# Shaping a minibinder against an integrase catalytic domain

The target is an integrase catalytic domain-containing protein from Bacillota, possibly a single domain of it, with the sequence: MIQKKNDCDDKENILNRNFRTTSINQKWCTDITYISTAKEGWTYLASVMDLHSKKIIGYAYDTSMTAKLAVKAVENACLNAKSTKGIILHSDLGIQYTSQKFEACVKAKQMILSFSRKGNPYDNACIESFHSLLKKEEVNHQKYPDFNTARKAVFEYIESWYNRKRIHSTISYMTPQAAHDAT

The starting design is a helical minibinder of 73 residues: SKEEILRLLEELLTAIETGSEDTLEKAQRAARALHSNDPEISEMAMELPMAIAKGEGGQAEMARELIEAVRRQ

Structure prediction before any mutation:
Amino acid sequence: MIQKKNDCDDKENILNRNFRTTSINQKWCTDITYISTAKEGWTYLASVMDLHSKKIIGYAYDTSMTAKLAVKAVENACLNAKSTKGIILHSDLGIQYTSQKFEACVKAKQMILSFSRKGNPYDNACIESFHSLLKKEEVNHQKYPDFNTARKAVFEYIESWYNRKRIHSTISYMTPQAAHDAT
Amino acid sequence: SKEEILRLLEELLTAIETGSEDTLEKAQRAARALHSNDPEISEMAMELPMAIAKGEGGQAEMARELIEAVRRQ
Repeated sequence: MIQKKNDCDDKENILNRNFRTTSINQKWCTDITYISTAKEGWTYLASVMDLHSKKIIGYAYDTSMTAKLAVKAVENACLNAKSTKGIILHSDLGIQYTSQKFEACVKAKQMILSFSRKGNPYDNACIESFHSLLKKEEVNHQKYPDFNTARKAVFEYIESWYNRKRIHSTISYMTPQAAHDAT
Repeated sequence: SKEEILRLLEELLTAIETGSEDTLEKAQRAARALHSNDPEISEMAMELPMAIAKGEGGQAEMARELIEAVRRQ
């Protein structure tokens, strides 16, 4: 059987072995993306995904790309969990996620930070795939006039379509909401 | 104006190359200034502050490509 030498021979990313879950609220990932509006210009969405169900369990949307935005997304995700102790929260090495404010939030929730290694395209792939879908299926088809219009569209995309209606082969053709509720 | 935008982008390139502490702020200003530009250019401009914030490589080359694209307008 393979020991930890797999990463030398297979060039497997360490996160590939760390993505395994047996239930929800074991491993989460988070990232920030940008959305254009006519009035405000660039706006920013921080999302948190449960790696077991693929559900977006929390998000925050703002006109500034800050540590505060990242913290708010995680706080919103935590509202729906009975306990956050021991959850591994994965992110890239972005300044929002390495900030003292973000680390304090994660520590207060008794979560464990995990960071992508530089140059590893696999480390944050699940949340990047979600942001790509959001852009492809909703954002790129719209010219949002302002922040509030975009905010409502993002809410409807995440809660009405992605979580509750979009099926995924990686979770046995279930919706993320159904997969999340099953565990 | 185009000339003001190019000055901002050249200052951004210099900040990237010297590792200035205000590099991210300069990139964000450039992205705002170019937001209403051609969609391809506005996206190119937004990728710079994202790359800088994430510590990704290739920032100077991205800035040079953006400068060239703006000049061709």

The site spans target strand residues, including Asp31, Tyr34 and Trp42, together with Met65 and Asp92 in loops and Ile95 in a helix. The binder meets it with helices 2 and 3. All structures and effects described here come from computational prediction, and none is measured. Each round makes one or more swaps in the parent sequence, the best design up to that point.

## The faces of helices 2 and 3

Round 1 puts lysine in place of Glu10 and glutamine in place of both Met46 and Lys54, and predicted affinity decreases sharply. In the parent, Glu10 on helix 1 has no stable contact, Met46 rests against target Tyr34, Trp42 and Tyr44, and Lys54 forms salt bridges with target Asp31 and Asp92. The variant cannot be placed reliably. Losing the positive charge is one possible cause, although the swaps cannot be separated.

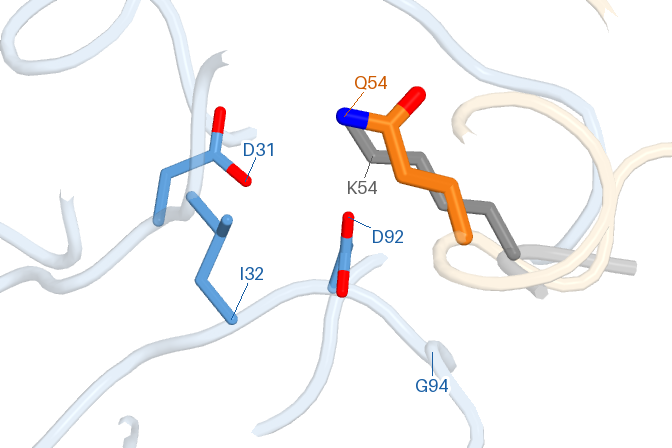
Glutamine in place of Lys54 near target Asp31 and Asp92, with the old side chain gray, the new one orange and target residues blue. The close-ups each come from a single predicted structure, whose polar contacts are dashed; a bond that most other predictions lack is treated as absent in the text.

With valine in place of Ile41, leucine in place of Pro49, tryptophan in place of Met50 and lysine in place of Glu56, round 2 ranks worse. Of the original residues, only Met50 is well engaged, lying against target Tyr34 and Met65, while Pro49 just grazes Met65. A rigid indole may fit less well than flexible methionine, but the variant's position is too uncertain to tell.

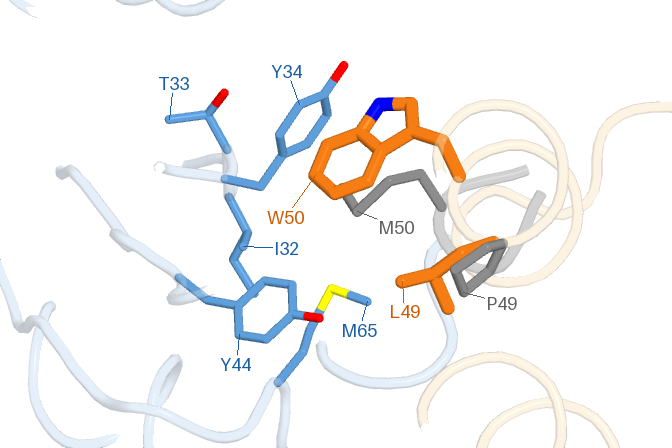
Tryptophan in place of Met50 and leucine in place of Pro49, near target Tyr34 and Met65.

Round 3, with glycine in place of Ala31, leucine in place of both His35 and Met50, and threonine in place of Ser42, gives a much poorer predicted binder. On the parent's helix 2, the Ala31 backbone hydrogen-bonds to target Trp42. His35 hydrogen-bonds to target Ser36 and the Thr37 backbone while leaning on Gly41 and Trp42. No dependable complex emerges, perhaps because a leucine side chain cannot form hydrogen bonds and glycine loosens helices.

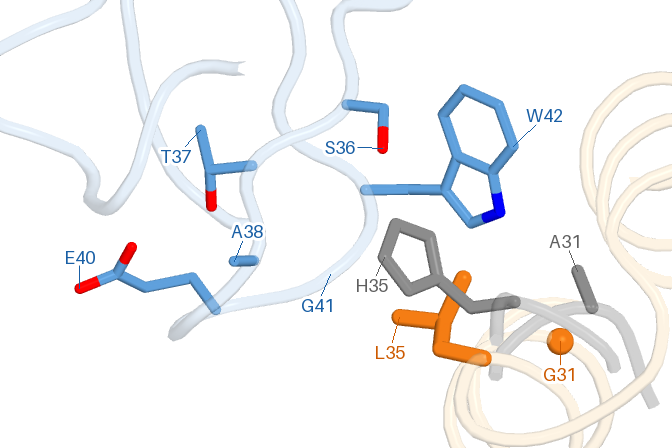
Leucine in place of His35 and glycine in place of Ala31, near target Ser36, Thr37 and Trp42.

Lysine in place of both Ala31 and Glu47, with leucine in place of Lys54, is predicted to be severely damaging in round 4. The parent's Glu47 lies against target Tyr34 and hydrogen-bonds to it. The new contacts are unresolved, but that carboxylate is gone, and leucine offers no charge to the target aspartates.

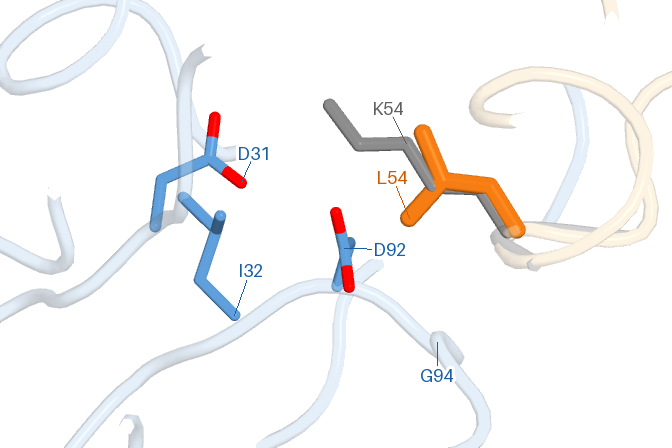
Leucine in place of Lys54, overlaid on the parent's pose near target Asp31 and Asp92.

Round 5 introduces arginine in place of His35, tyrosine in place of Met50 and serine in place of Ala53, and ranks far worse. Ala53 originally sits against target Ile95, their backbones hydrogen-bonded. Serine adds polarity beside that hydrophobic side chain, and the other swaps add bulk. Either could matter, but the variant lacks a trustworthy arrangement. The starting design remains the parent sequence.

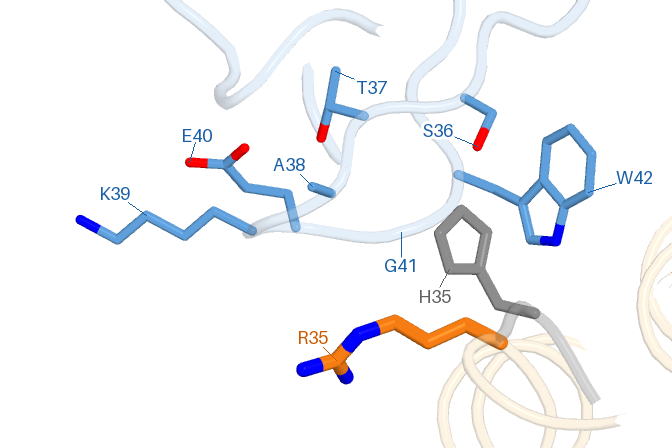
Arginine in place of His35, near target Ser36, Thr37 and Trp42.

## The hydrophobic surface from Trp42 to Ile95

Round 6 brings phenylalanine in place of Leu24, alanine in place of Met46 and valine in place of Ile52, and predicted affinity increases greatly. On helix 2, Leu24 only brushes target Ile95, whereas Phe24 packs against both Met65 and Ile95. On helix 3, Ala46 retains contact with target Tyr34 and Trp42 but gives up Tyr44, and position 52 has no lasting contact in either form.

The binder also shifts, and its Met50 now reaches target Ile32. Plausibly, the small alanine lets the helix settle against the aromatic rings while phenylalanine covers more hydrophobic surface, though no swap can be credited alone. All three pass into the parent sequence.

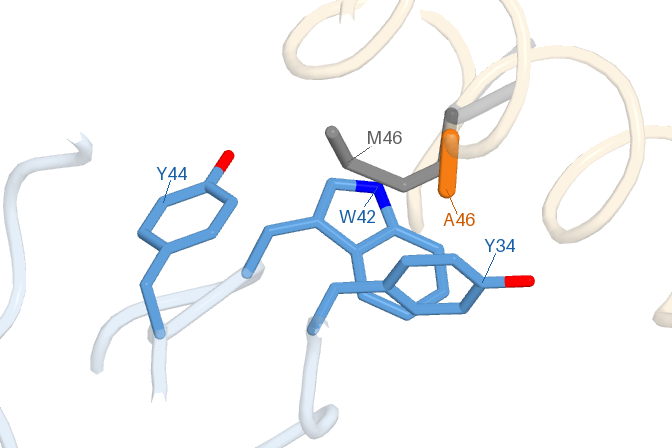
Alanine in place of Met46, near target Tyr34, Trp42 and Tyr44.

## Helix 3 and the following loop

In round 7, tryptophan in place of Gly55 makes a poorer predicted binder. The loop glycine scarcely reaches target Lys118, while tryptophan packs against it. The added contact does not explain the decline, which may instead reflect a loop that needs glycine's backbone freedom.

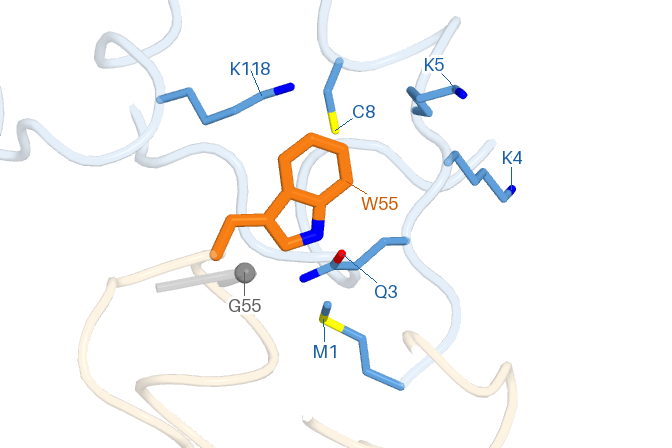
Tryptophan in place of Gly55, near target Lys118 and residues at the target's N terminus.

Round 8 combines lysine in place of both Glu47 and Ala53, serine in place of Pro49 and leucine in place of Gly55, and ranks much worse. No clear binding mode is found. Losing the Glu47 hydrogen bond to target Tyr34 may contribute, as may a long, charged side chain where the binder's backbone meets target Ile95.

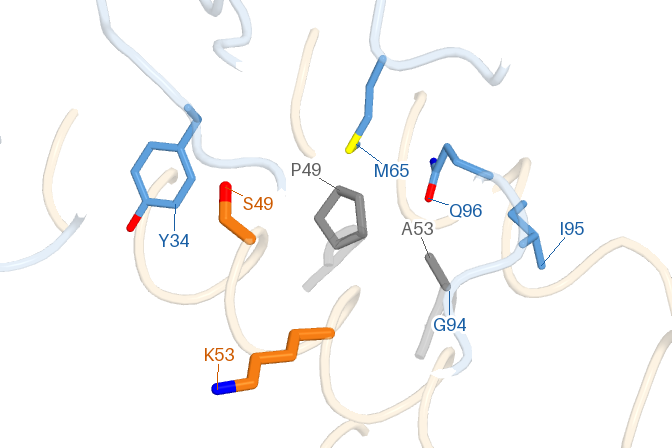
Lysine in place of Ala53 and serine in place of Pro49, overlaid on the parent's pose near target Met65 and Ile95.

Arginine in place of Glu56, the only swap of round 9, is predicted to be highly damaging. The glutamate has no consistent partner on the target, and the arginine makes only glancing contact with target Glu128. These contacts leave so large a loss unexplained.

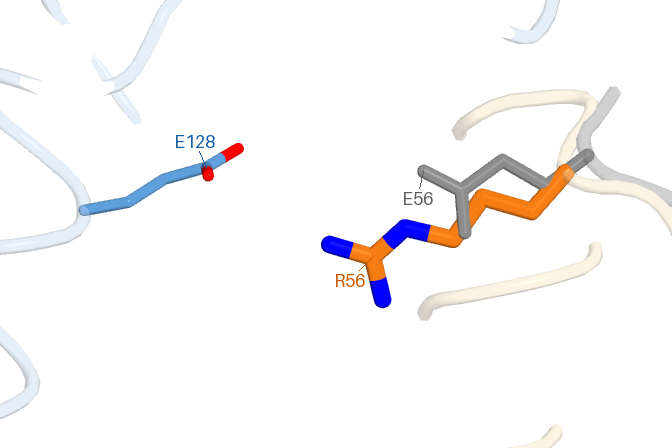
Arginine in place of Glu56, near target Glu128.

Round 10 has valine in place of Phe24, glutamate in place of both Ala31 and Lys54, and serine in place of Gly55; predicted affinity decreases steeply. The variant's placement is uncertain. Valine may be too short to span target Met65 and Ile95, and Glu54 would be expected to repel target Asp92, the lysine's salt-bridge partner in this parent.

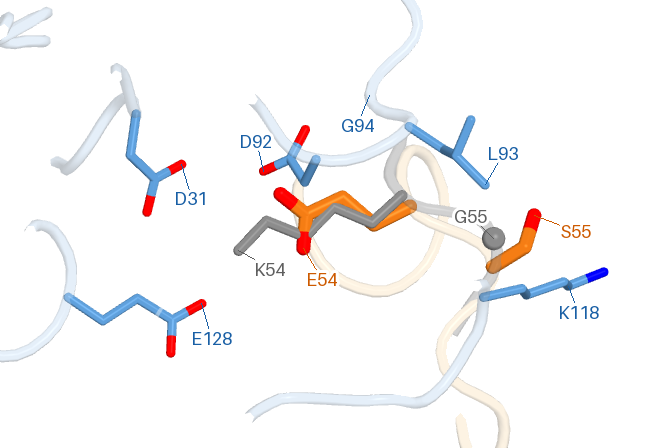
Glutamate in place of Lys54 and serine in place of Gly55, overlaid on the parent's pose near target Asp31, Asp92 and Lys118.

Glutamate in place of both Ala46 and Ala53, with leucine in place of Glu47, yields a far poorer predicted binder in round 11. Without a reliable complex the cause can only be inferred: charges replace small methyl groups beside target Tyr34, Trp42 and Ile95, and leucine cannot keep the hydrogen bond to Tyr34.

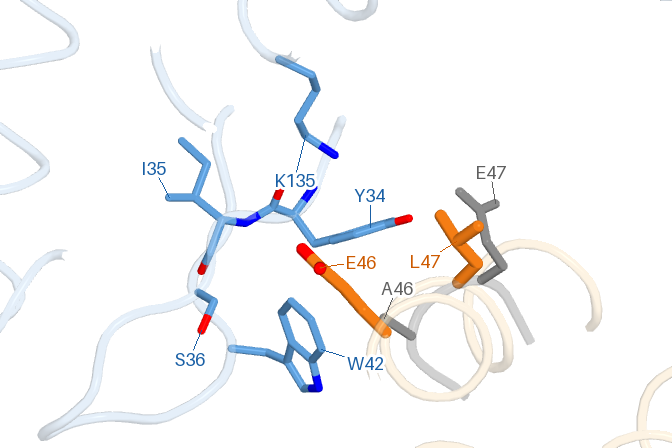
Leucine in place of Glu47 and glutamate in place of Ala46, overlaid on the parent's pose near target Tyr34 and Trp42.

## The periphery and the central contacts

Round 12 places arginine in place of both Glu11 and Glu56, aspartate in place of Ser36 and glutamate in place of Gly57, and ranks better. Position 11 on helix 1 and loop positions 36 and 56 have no persistent target contact before or after. Glu57, unlike the glycine, lightly touches target Lys118, suggesting a weak charge attraction, but the contacts explain little. Arg56, predicted to be damaging alone in round 9, is accommodated in this company. All four swaps are carried forward.

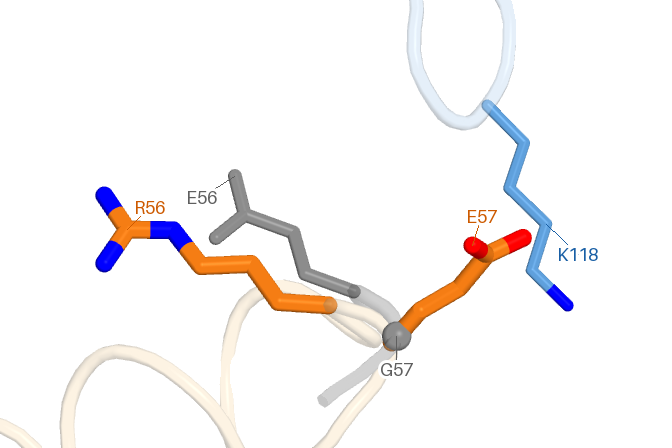
Glutamate in place of Gly57 and arginine in place of Glu56, with target Lys118.

Round 13 tries valine in place of Glu43, phenylalanine in place of Ala46 and tryptophan in place of Met50, a combination predicted to be very damaging. In the parent, all three helix 3 residues contact target Tyr34, and Glu43 also hydrogen-bonds to it. The variant finds no convincing position, possibly because that bond is lost or because the large rings crowd the surface.

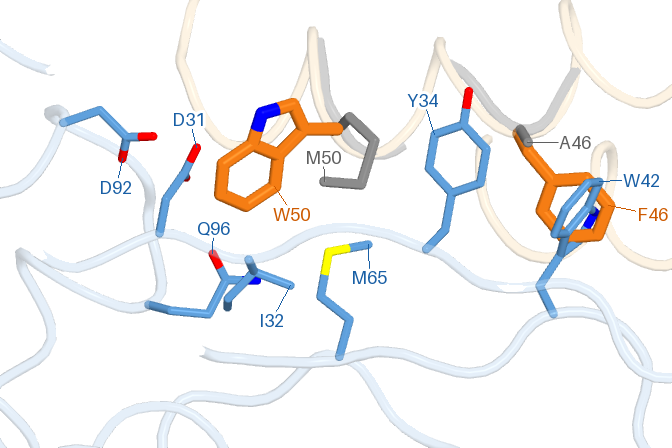
Tryptophan in place of Met50 and phenylalanine in place of Ala46, overlaid on the parent's pose near target Ile32, Tyr34, Trp42 and Met65.

With arginine in place of Glu65 in round 14, predicted affinity increases. This helix 4 position has no stable target contact with either side chain, so the interface offers no direct explanation. An effect on overall charge or on the binder's own fold is conceivable. Arg65 joins the parent sequence.

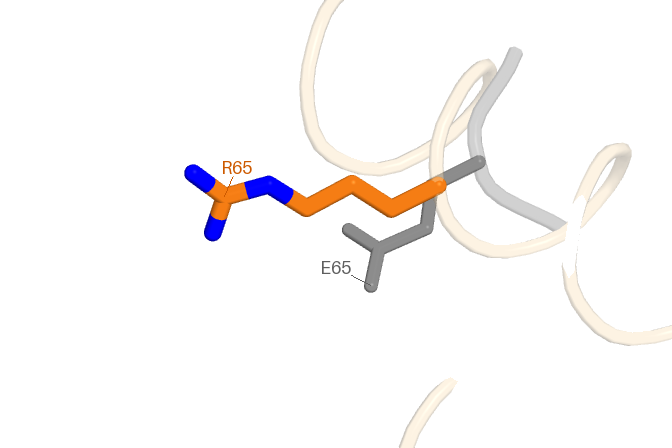
Arginine in place of Glu65, with no target residue near enough to be drawn.

Round 15 uses leucine in place of Phe24, phenylalanine in place of Ala46 and glycine in place of Glu57, and ranks far worse. The new contacts cannot be assigned with confidence. The two reversions may weaken packing on target Met65 and Ile95 and remove the light contact with Lys118, while Phe46 may crowd target Tyr34 and Trp42.

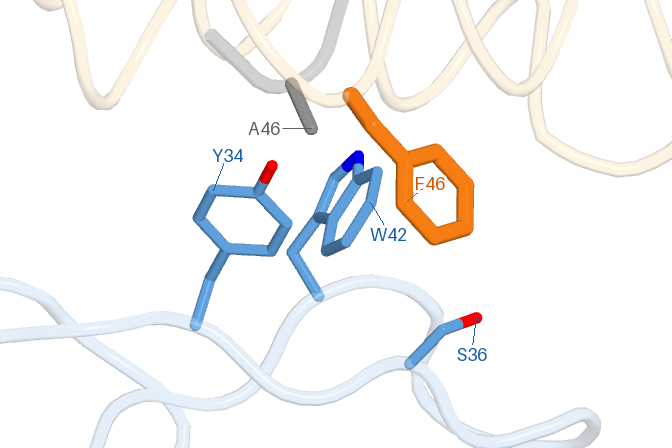
Phenylalanine in place of Ala46, near target Tyr34, Ser36 and Trp42.

In round 16, tryptophan in place of Phe24, leucine in place of Ala46 and glycine in place of Glu57 produce a much poorer predicted binder. Its orientation is unresolved. Tryptophan may be too large for the surface at target Met65 and Ile95, and leucine again adds bulk against target Tyr34 and Trp42.

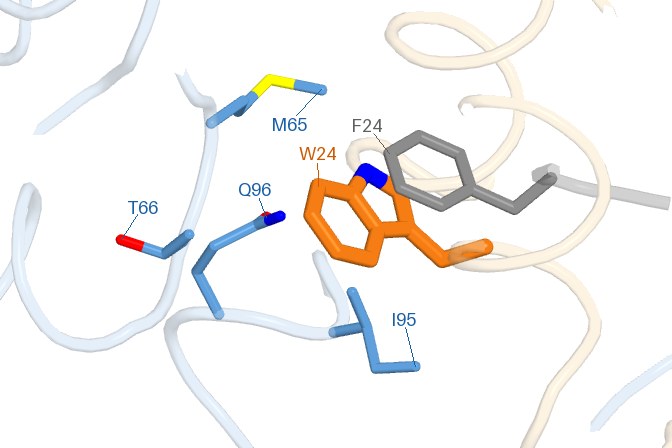
Tryptophan in place of Phe24, near target Met65 and Ile95.

## The interface as a whole

The best design is that of round 14, which includes the swaps of rounds 6 and 12. It ranks far better than the start, and its interface is predicted with confidence.

Its sequence is: SKEEILRLLERLLTAIETGSEDTFEKAQRAARALHDNDPEISEMAAELPMAVAKGREGQAEMARRLIEAVRRQ

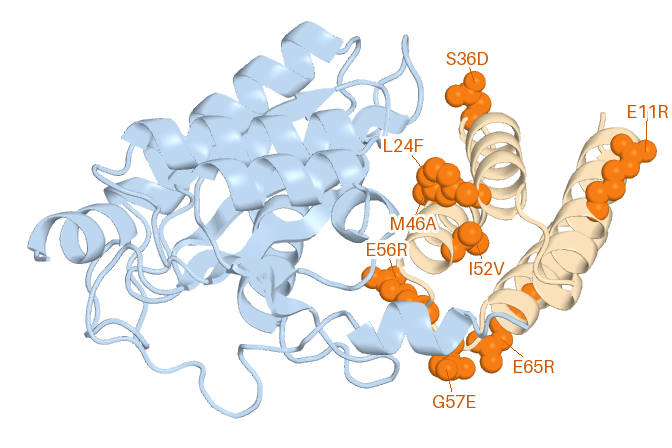
The final complex, with the target pale blue, the binder pale orange and side chains that differ from the start as orange spheres.

The predictions favor a binder with closely fitted hydrophobic side chains: Phe24 across target Met65 and Ile95, a small Ala46 against Tyr34 and Trp42, and a flexible Met50 over Ile32, Tyr34 and Met65. Alanines at 31 and 53 accompany backbone hydrogen bonds to target Trp42 and Ile95. Among the binder's polar residues, His35 hydrogen-bonds to target Ser36 and Thr37, Glu43 and Glu47 to Tyr34, and the positive Lys54 pairs with Asp31 and Asp92.

The predictions disfavor bulk or charge at binder positions 31, 46 and 53, large rings at 50 and 55, and loss of those polar partners, although most of this evidence comes from combined swaps. Charge changes outside the main contacts can move predicted affinity either way, so each needs judging in its own sequence context.